The site on this target poses a mixed chemical problem. Its strands offer a nonpolar surface rich in small side chains, while the surrounding positions bring acidic groups, an arginine and glycines whose backbone is available for hydrogen bonding. A binder has to cover the nonpolar part closely while accommodating the polar groups beside it.

The target is the thiamine biosynthesis protein ThiS from Bifidobacteriaceae, and the binder is an antibody Fv. All structures and binding effects described here are predicted by computation and have not been measured in a laboratory.

Target sequence: MQIVVNGEIVEAQDGLTVAQLIAQRYGSDAGLGIAVAIGDDVLSRAQWESAVICDGNQIEILSAVQGG

Starting Fv: VH: QVQLVQSGGEVKKPGASVKVSCKASGYTFTSYGISWVRQAPGQGLEWMGWILPKSGKTNYEQKFQGRVTMTTDTSTGTAYMELRSLTSDDTAVYYCARNQFYIGNMPLGGGMDVWGQGTTVTVSS VL: DIQLTQSPDSLAVSLGERATINCKSSQSLYDKYMDVYALAWYQQKPGQPPKLLIYWADIRESGVPDRFSGSGSGTDFTLTISSLQAEDVAVYYCQQSAGSPFTFGGGTKVDIK

Predicted structure:
Amino acid sequence: MQIVVNGEIVEAQDGLTVAQLIAQRYGSDAGLGIAVAIGDDVLSRAQWESAVICDGNQIEILSAVQGG
Amino acid sequence: QVQLVQSGGEVKKPGASVKVSCKASGYTFTSYGISWVRQAPGQGLEWMGWILPKSGKTNYEQKFQGRVTMTTDTSTGTAYMELRSLTSDDTAVYYCARNQFYIGNMPLGGGMDVWGQGTTVTVSS
Amino acid sequence: DIQLTQSPDSLAVSLGERATINCKSSQSLYDKYMDVYALAWYQQKPGQPPKLLIYWADIRESGVPDRFSGSGSGTDFTLTISSLQAEDVAVYYCQQSAGSPFTFGGGTKVDIK
Repeated sequence: MQIVVNGEIVEAQDGLTVAQLIAQRYGSDAGLGIAVAIGDDVLSRAQWESAVICDGNQIEILSAVQGG
Repeated sequence: QVQLVQSGGEVKKPGASVKVSCKASGYTFTSYGISWVRQAPGQGLEWMGWILPKSGKTNYEQKFQGRVTMTTDTSTGTAYMELRSLTSDDTAVYYCARNQFYIGNMPLGGGMDVWGQGTTVTVSS
Repeated sequence: DIQLTQSPDSLAVSLGERATINCKSSQSLYDKYMDVYALAWYQQKPGQPPKLLIYWADIRESGVPDRFSGSGSGTDFTLTISSLQAEDVAVYYCQQSAGSPFTFGGGTKVDIK
């Protein structure tokens, strides 16, 4: 399926969860300072494992790993 | 380099309105939220609300709901706060401040890392 | 609304000594979206805007001297100035962004004894 992550078109496997997407981009132990939205809806950390990404989803990832 | 520059101070009569501008520079204006915070003479800080420049979405503190309008002009990188039906209790310094983090439809979890210099609004008879 | 109570209201500390400021919130400041405690500390000098010192309870903002540190979790938070300098005379505010509306503590005035 095709999705948009931070404005970039990305090919993703069907059934990909938000937790899996974050693990792919930041490592499986990625922690503090990461937030995810699908469209306008910001997901709680508890929702990542159960949130399945659908074709055409617009995903925004905020990562403050580098800190300001 | 990153800065917020506000419009000059104003003297108003009760019942009037004031519109304060906040010009952003040195960063991508649509990537951050803007909060407005005021401080009455000798008092603490009071959060008034935020606006997300990308969407125009706003969130106002309840006591200002109906009297405040926050807008942005993304072509100039400028935020505006208009406060209507002024009383002497609205005499304060008004600050714009950049929210460190936002995603989707709201600012998240951080502080306000860049502040304007403040705009003094005096409401007197 | 989440209420923040700072203590003390004012504090006098000798140069080079430790200053400690407390902030208590009426409910947990856990931000479930970012997995952080959403508490910030600001310094404000007369005639100036506030300056961000600490965010997420314990992360020092860039350019802030390392004598400033934050700690705490849940509802109880602390700002520490390990060795007070003359330029640290100011009012200090805590602020939460875990819930709407965002709220500030009442402030703590720090002076040299």

Numbering runs sequentially along each chain. H: and L: mark the antibody's heavy and light chains, and residues without a prefix belong to the target. At the start, CDR-H3 lies across the target's strands, while CDR-L1 meets G33 and the stretch from V42 to R45. Each candidate is made from the working design, the best one so far, and compared with it.

## Candidate 1: H:G104→V

H:G104→V in CDR-H3 leaves predicted binding about level with the working design. The glycine makes a backbone hydrogen bond to E60, whereas valine packs against A37, D40 and E60. Nearby, H:I103 loses its contact with I61, and H:N105 stops packing against D40. The new packing seems to offset these losses and no more, and the mutation is not kept.

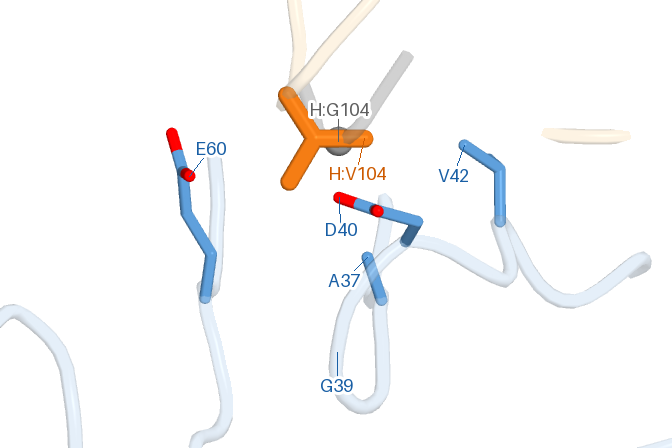
H:G104→V near A37, D40 and E60, with the old side chain in gray, the new one in orange and target residues in blue. Throughout, dashed lines are the polar contacts of just the one model drawn; the text counts only contacts that most of the models share.

## Candidate 2: L:D35→Q

L:D35→Q in CDR-L1 hurts predicted binding. The aspartate rests against L32 and R45 and forms a salt bridge with the arginine. Neutral glutamine keeps the packing but exchanges the salt bridge for a hydrogen bond to the I34 backbone, while L:M34 gains contact with A35. In this setting, the new contacts apparently do not repay the lost charge pair. The working design is unchanged.

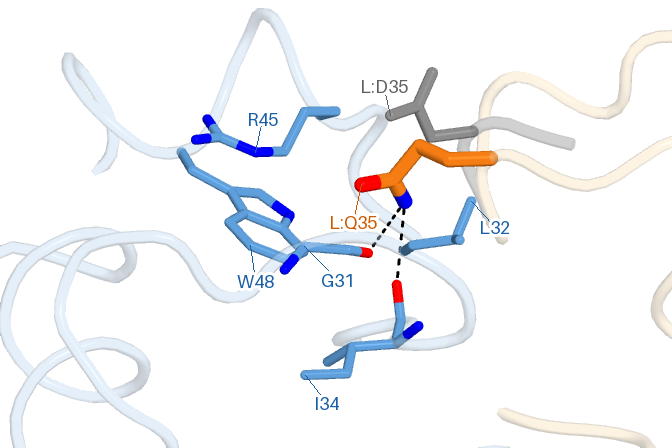
L:D35→Q with target residues L32, I34 and R45.

## Candidate 3: H:I103→F

The H:I103→F variant is predicted to bind far worse. This CDR-H3 isoleucine sits in the middle of the strand surface, against A35, V36, A37, V42, E60, I61 and L62. With phenylalanine, no reliable bound arrangement emerges, so its contacts cannot be described. A rigid ring may be too large for a spot that suits a branched aliphatic side chain. The candidate is dropped.

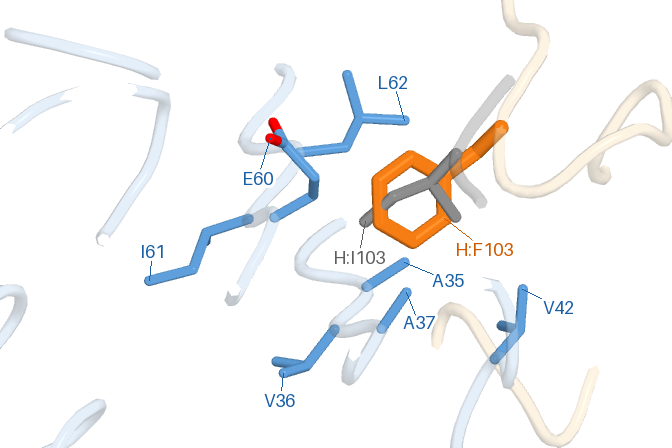
H:I103→F among A35, V36, A37, V42, E60 and L62.

## Candidate 4: H:I103→L, H:G104→V and L:M34→F

With H:I103→L, H:G104→V and L:M34→F together, predicted binding rises. Leucine keeps the isoleucine's contacts with A35, V36, A37 and E60 but gives up V42, I61 and L62. Valine again trades the backbone hydrogen bond for packing on A37, D40 and E60. In CDR-L1, phenylalanine preserves methionine's backbone hydrogen bond with G33 and its packing on G33 and L62, and extends to I34 and A35. Elsewhere, H:N105 no longer packs on D40, nor L:D35 on L32.

The ring and the leucine may share the nonpolar surface more effectively than their predecessors. No single mutation can take the credit, and the valine alone was neutral. All three enter the working design.

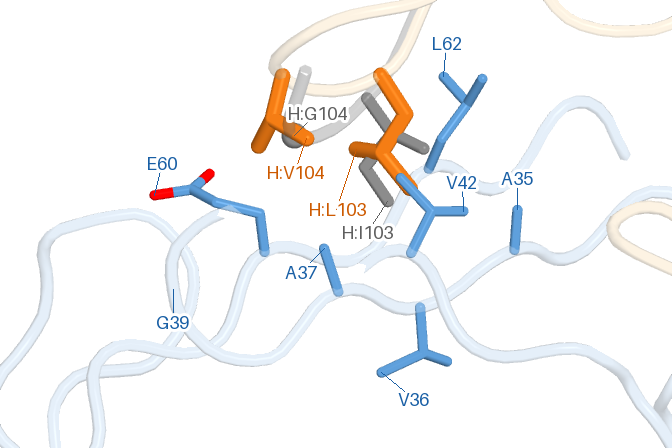
H:I103→L and H:G104→V beside A35, V36, A37, E60 and L62.

## Candidate 5: H:F101→Y

H:F101→Y in CDR-H3 helps predicted binding. Both rings pack against L62 and A64, and the added hydroxyl shows no hydrogen bond to the target. The new contact is elsewhere in the loop, between H:L108 and A35. The loop may settle more closely, though the contacts do not establish why. Tyrosine is carried forward.

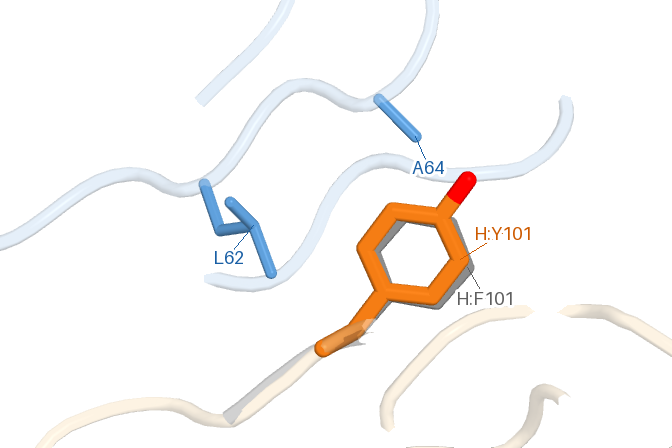
H:F101→Y next to L62 and A64.

## Candidate 6: H:Y102→K, L:K32→T and L:W56→F

The variant combining H:Y102→K, L:K32→T and L:W56→F is expected to bind far worse. Beforehand, H:Y102 only grazes L62, L:K32 packs on S44 and hydrogen-bonds backbone to backbone with R45, and L:W56 in CDR-L2 covers G33 and A64. Afterwards, the complex cannot be modelled with confidence. A smaller ring, a new charge in CDR-H3 or a β-branched residue in CDR-L1 could each disturb the fit, and their effects cannot be separated. None is kept.

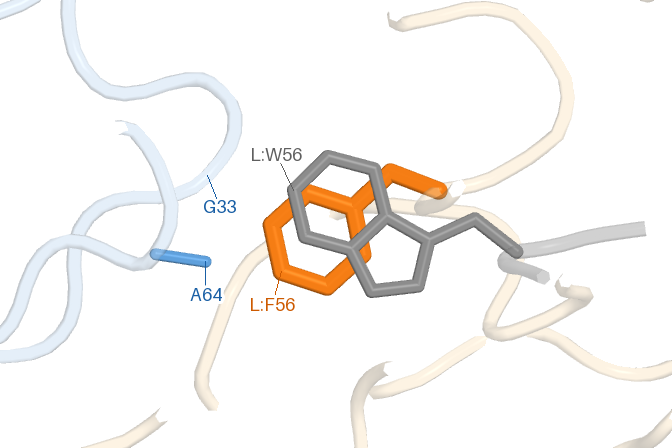
L:W56→F beside G33 and A64.

## Candidate 7: H:P107→V

H:P107→V in CDR-H3 raises predicted binding. Neither residue touches the target consistently, so the contacts do not explain the gain. Replacing proline frees a backbone angle and restores an amide hydrogen, which might let the loop adopt its bound shape more easily. Valine joins the working design.

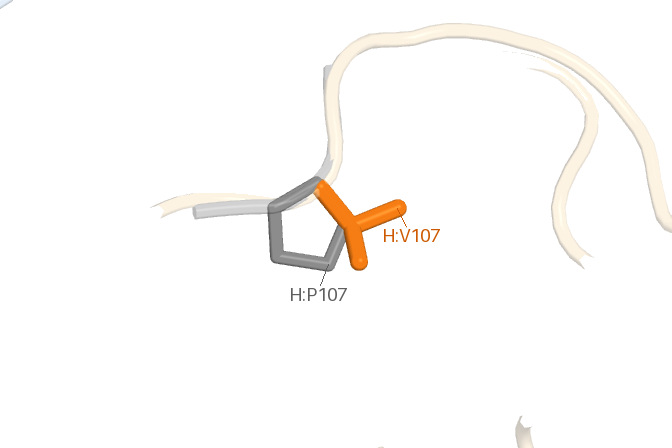
H:P107→V, with no target residue near enough to be drawn.

## Candidate 8: L:V36→F

L:V36→F in CDR-L1 hurts predicted binding badly. Valine packs against L32. Phenylalanine keeps that contact and reaches G33, but L:W56 loses its own contact with L32. The larger ring probably crowds a space that valine shares with the tryptophan, so touching more of the target is no advantage here. Valine stays.

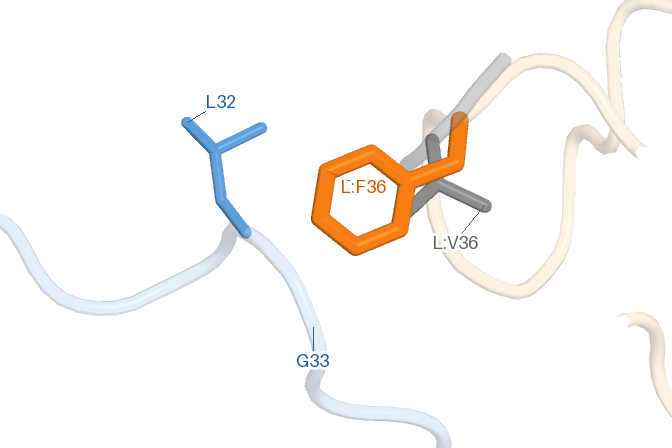
L:V36→F against L32 and G33.

## Candidate 9: H:L52→I

The H:L52→I variant is predicted to bind about the same. This CDR-H2 position has no lasting contact with the target in either form, and a swap between isomers changes little chemically. L:W56 loses contact with L32 here too, which suggests that this loss alone does not account for the previous result. The mutation is not adopted.

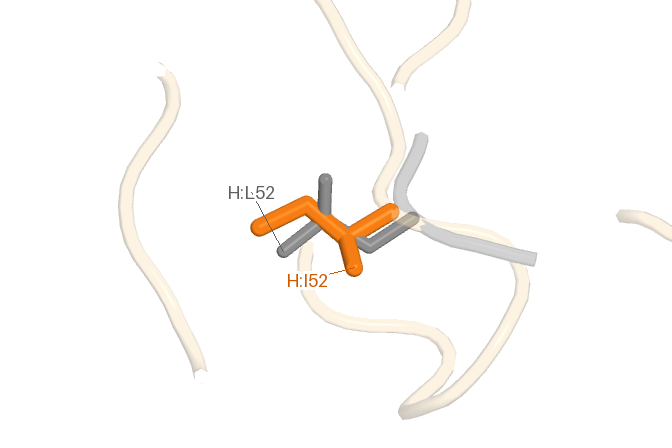
H:L52→I, with no target residue within drawing range.

## Candidate 10: H:L108→G

H:L108→G in CDR-H3 sends predicted binding sharply down. In the working design, the leucine touches A35 and L62 only lightly, and glycine makes no steady contact. The effect spreads to the light chain, where L:F34 stops packing on G33, I34 and A64. The leucine may brace that ring, and glycine may also loosen the loop. Leucine is retained.

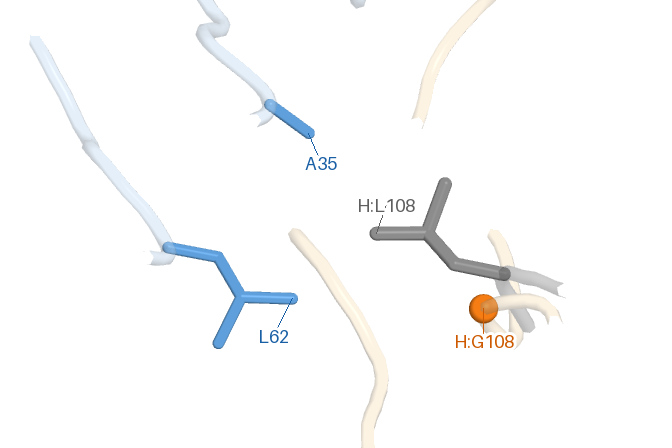
H:L108→G near A35 and L62.

## Candidate 11: L:Y33→Q

L:Y33→Q in CDR-L1 does heavy damage to predicted binding. Tyrosine lies along V42, L43 and S44, whereas glutamine reaches only V42. Its neighbor L:F34 also loses the backbone hydrogen bond with G33 and the contact with A64. The broad ring probably both covers this target loop and steadies CDR-L1, which a flexible polar side chain would do poorly. Tyrosine stays.

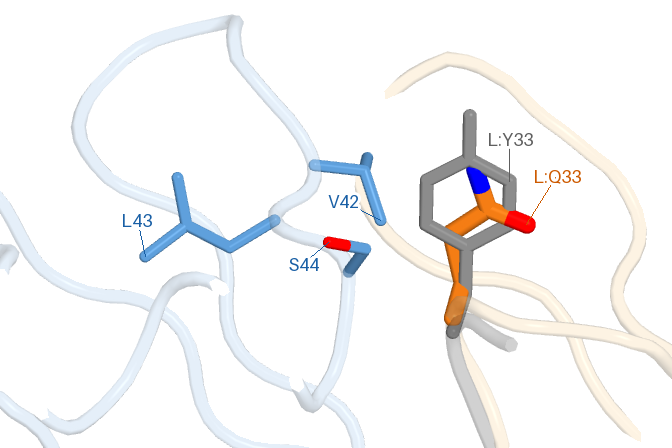
L:Y33→Q alongside V42, L43 and S44.

## Candidate 12: H:V104→P

For the H:V104→P variant, the computed interface binds far worse. Valine packs on A37, D40 and E60, but proline yields no trustworthy model of the complex. Since glycine and valine are both tolerated, size is an unlikely cause. Proline's constrained backbone and missing amide hydrogen more plausibly conflict with this part of CDR-H3. The candidate is set aside.

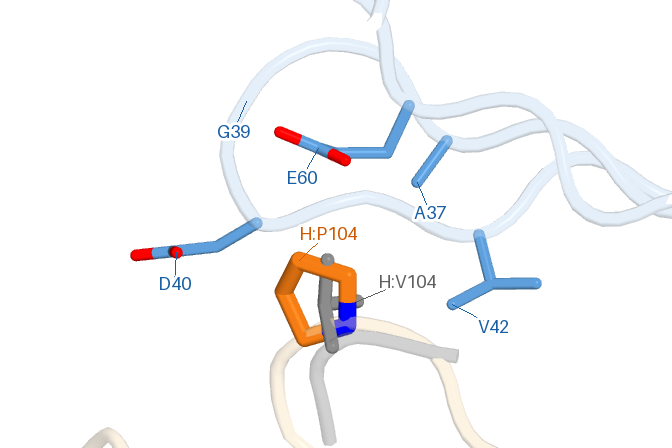
H:V104→P near A37, D40 and E60.

## Candidate 13: H:Y101→T, H:Y102→R and L:F34→L

With H:Y101→T, H:Y102→R and L:F34→L, predicted binding falls steeply. Threonine merely brushes A64, where tyrosine packed on both L62 and A64. Arginine replaces a faint contact with L62 by a salt bridge to E60. Leucine keeps the G33 hydrogen bond and the packing on G33 and A35, and adds a backbone hydrogen bond to R45, but lets go of I34, L62 and A64. Elsewhere, H:L103 gains V42, and H:V104 forms a backbone hydrogen bond to E60.

The added polar contacts seem unable to make up for uncovering L62 and A64, although the blame cannot be assigned to one mutation. All three are discarded.

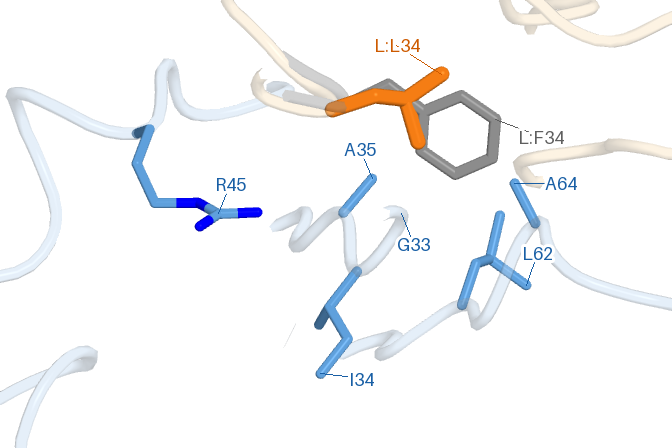
L:F34→L with G33, I34, A35, R45, L62 and A64.

## Candidate 14: H:M106→L

H:M106→L in CDR-H3 neither helps nor hurts predicted binding appreciably. Both side chains pack on V42, and H:V104 loses its contact with A37 at little apparent cost. Either nonpolar residue seems adequate for covering the target's valine. Methionine remains.

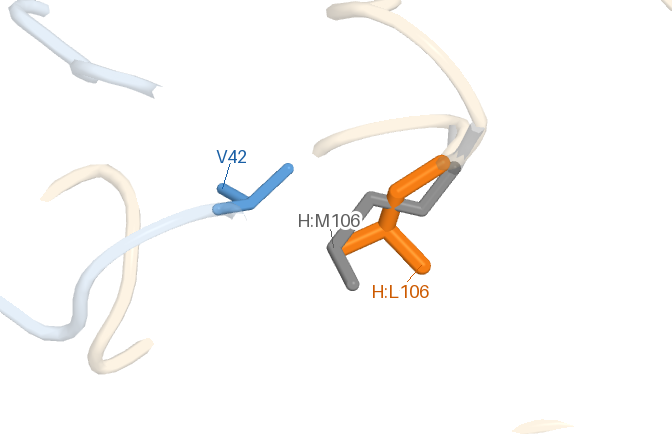
H:M106→L beside V42.

## Candidate 15: L:D35→Q

On the present working design, the L:D35→Q variant is predicted to bind better. Aspartate packs on L32 and R45 and forms the salt bridge, while glutamine packs on G31 and R45 without it. This mutation was unfavorable in candidate 2, where glutamine instead contacted L32 and the I34 backbone. The intervening changes, including the adjacent L:F34, may position the longer side chain differently, but which of them matters is unknown. Glutamine is carried forward.

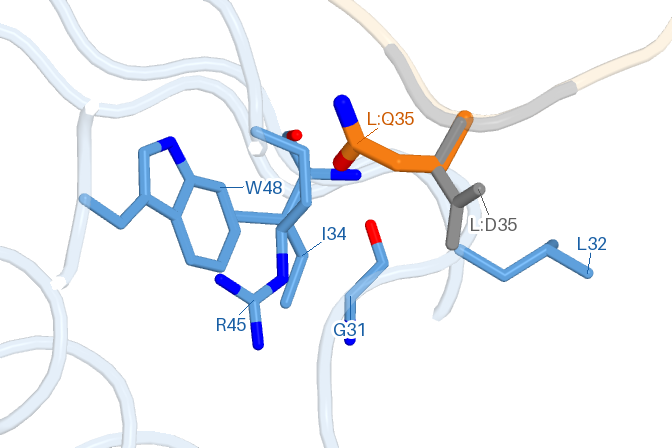
L:D35→Q with target residues G31, L32 and R45.

## Candidate 16: L:K32→V, L:Q35→D and L:V36→T

Combining L:K32→V, L:Q35→D and L:V36→T in CDR-L1 lowers predicted binding greatly. Valine preserves lysine's packing on S44 and backbone hydrogen bond with R45. Aspartate restores the R45 salt bridge but leaves G31, and the more polar threonine barely reaches L32, on which valine packed. H:L108 loses A35, L:W56 loses L32, and L:F34 loses its hydrogen bond with G33.

The previous candidate suggests that returning to aspartate contributes, and poorer cover of L32 may add to the cost. The shares cannot be resolved, and none of the mutations is kept.

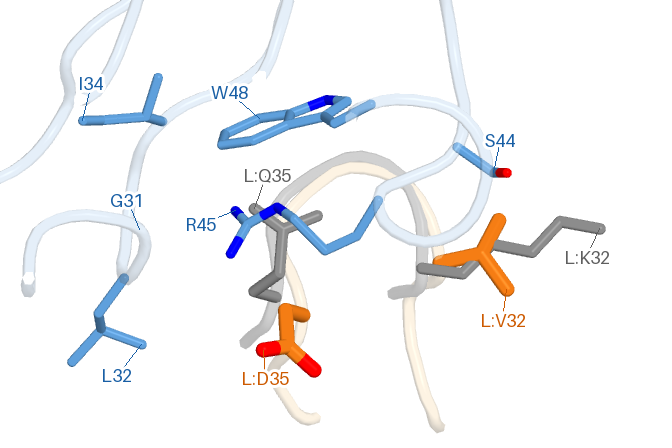
L:Q35→D and L:K32→V near G31, L32, S44 and R45.

## The resulting design

The best design is candidate 15, which carries H:F101→Y, H:I103→L, H:G104→V, H:P107→V, L:M34→F and L:D35→Q. It is predicted to bind far better than the starting Fv, and its interface is modelled with confidence.

Final Fv: VH: QVQLVQSGGEVKKPGASVKVSCKASGYTFTSYGISWVRQAPGQGLEWMGWILPKSGKTNYEQKFQGRVTMTTDTSTGTAYMELRSLTSDDTAVYYCARNQYYLVNMVLGGGMDVWGQGTTVTVSS VL: DIQLTQSPDSLAVSLGERATINCKSSQSLYDKYFQVYALAWYQQKPGQPPKLLIYWADIRESGVPDRFSGSGSGTDFTLTISSLQAEDVAVYYCQQSAGSPFTFGGGTKVDIK

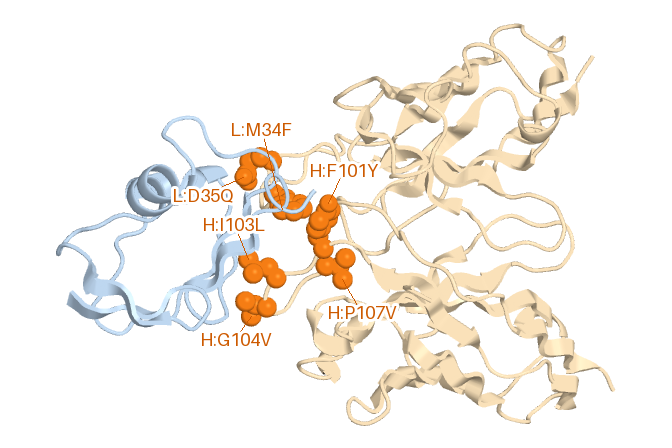
The whole final complex, with the target in pale blue, the binder in pale orange and side chains that differ from the start as orange spheres.

## What this target wants

The predictions favor close nonpolar cover of the strands, shared between CDR-H3 and CDR-L1. H:103 suits a branched aliphatic residue over A35, V36 and A37, and the leucine at H:108 matters more than its modest contact suggests. Aromatic rings are favored at H:101 and L:34 over L62 and A64, and at L:33 along V42 to S44. A compact nonpolar residue at L:36 sits on L32 alongside L:W56, whose own importance is not tested separately. Methionine or leucine serves at H:106, and valine is preferred to proline at H:107.

The final model holds the polar margins through hydrogen bonds to the target's backbone: L:32 with R45, L:34 with G33 and H:N105 with D40. Salt bridges to R45 or E60 do not guarantee a predicted gain, and the choice between aspartate and glutamine at L:35 depends on the rest of the design. The predictions argue against phenylalanine at H:103 or L:36, proline at H:104, glycine at H:108, glutamine at L:33, and combinations that trade aromatic cover for polar contacts.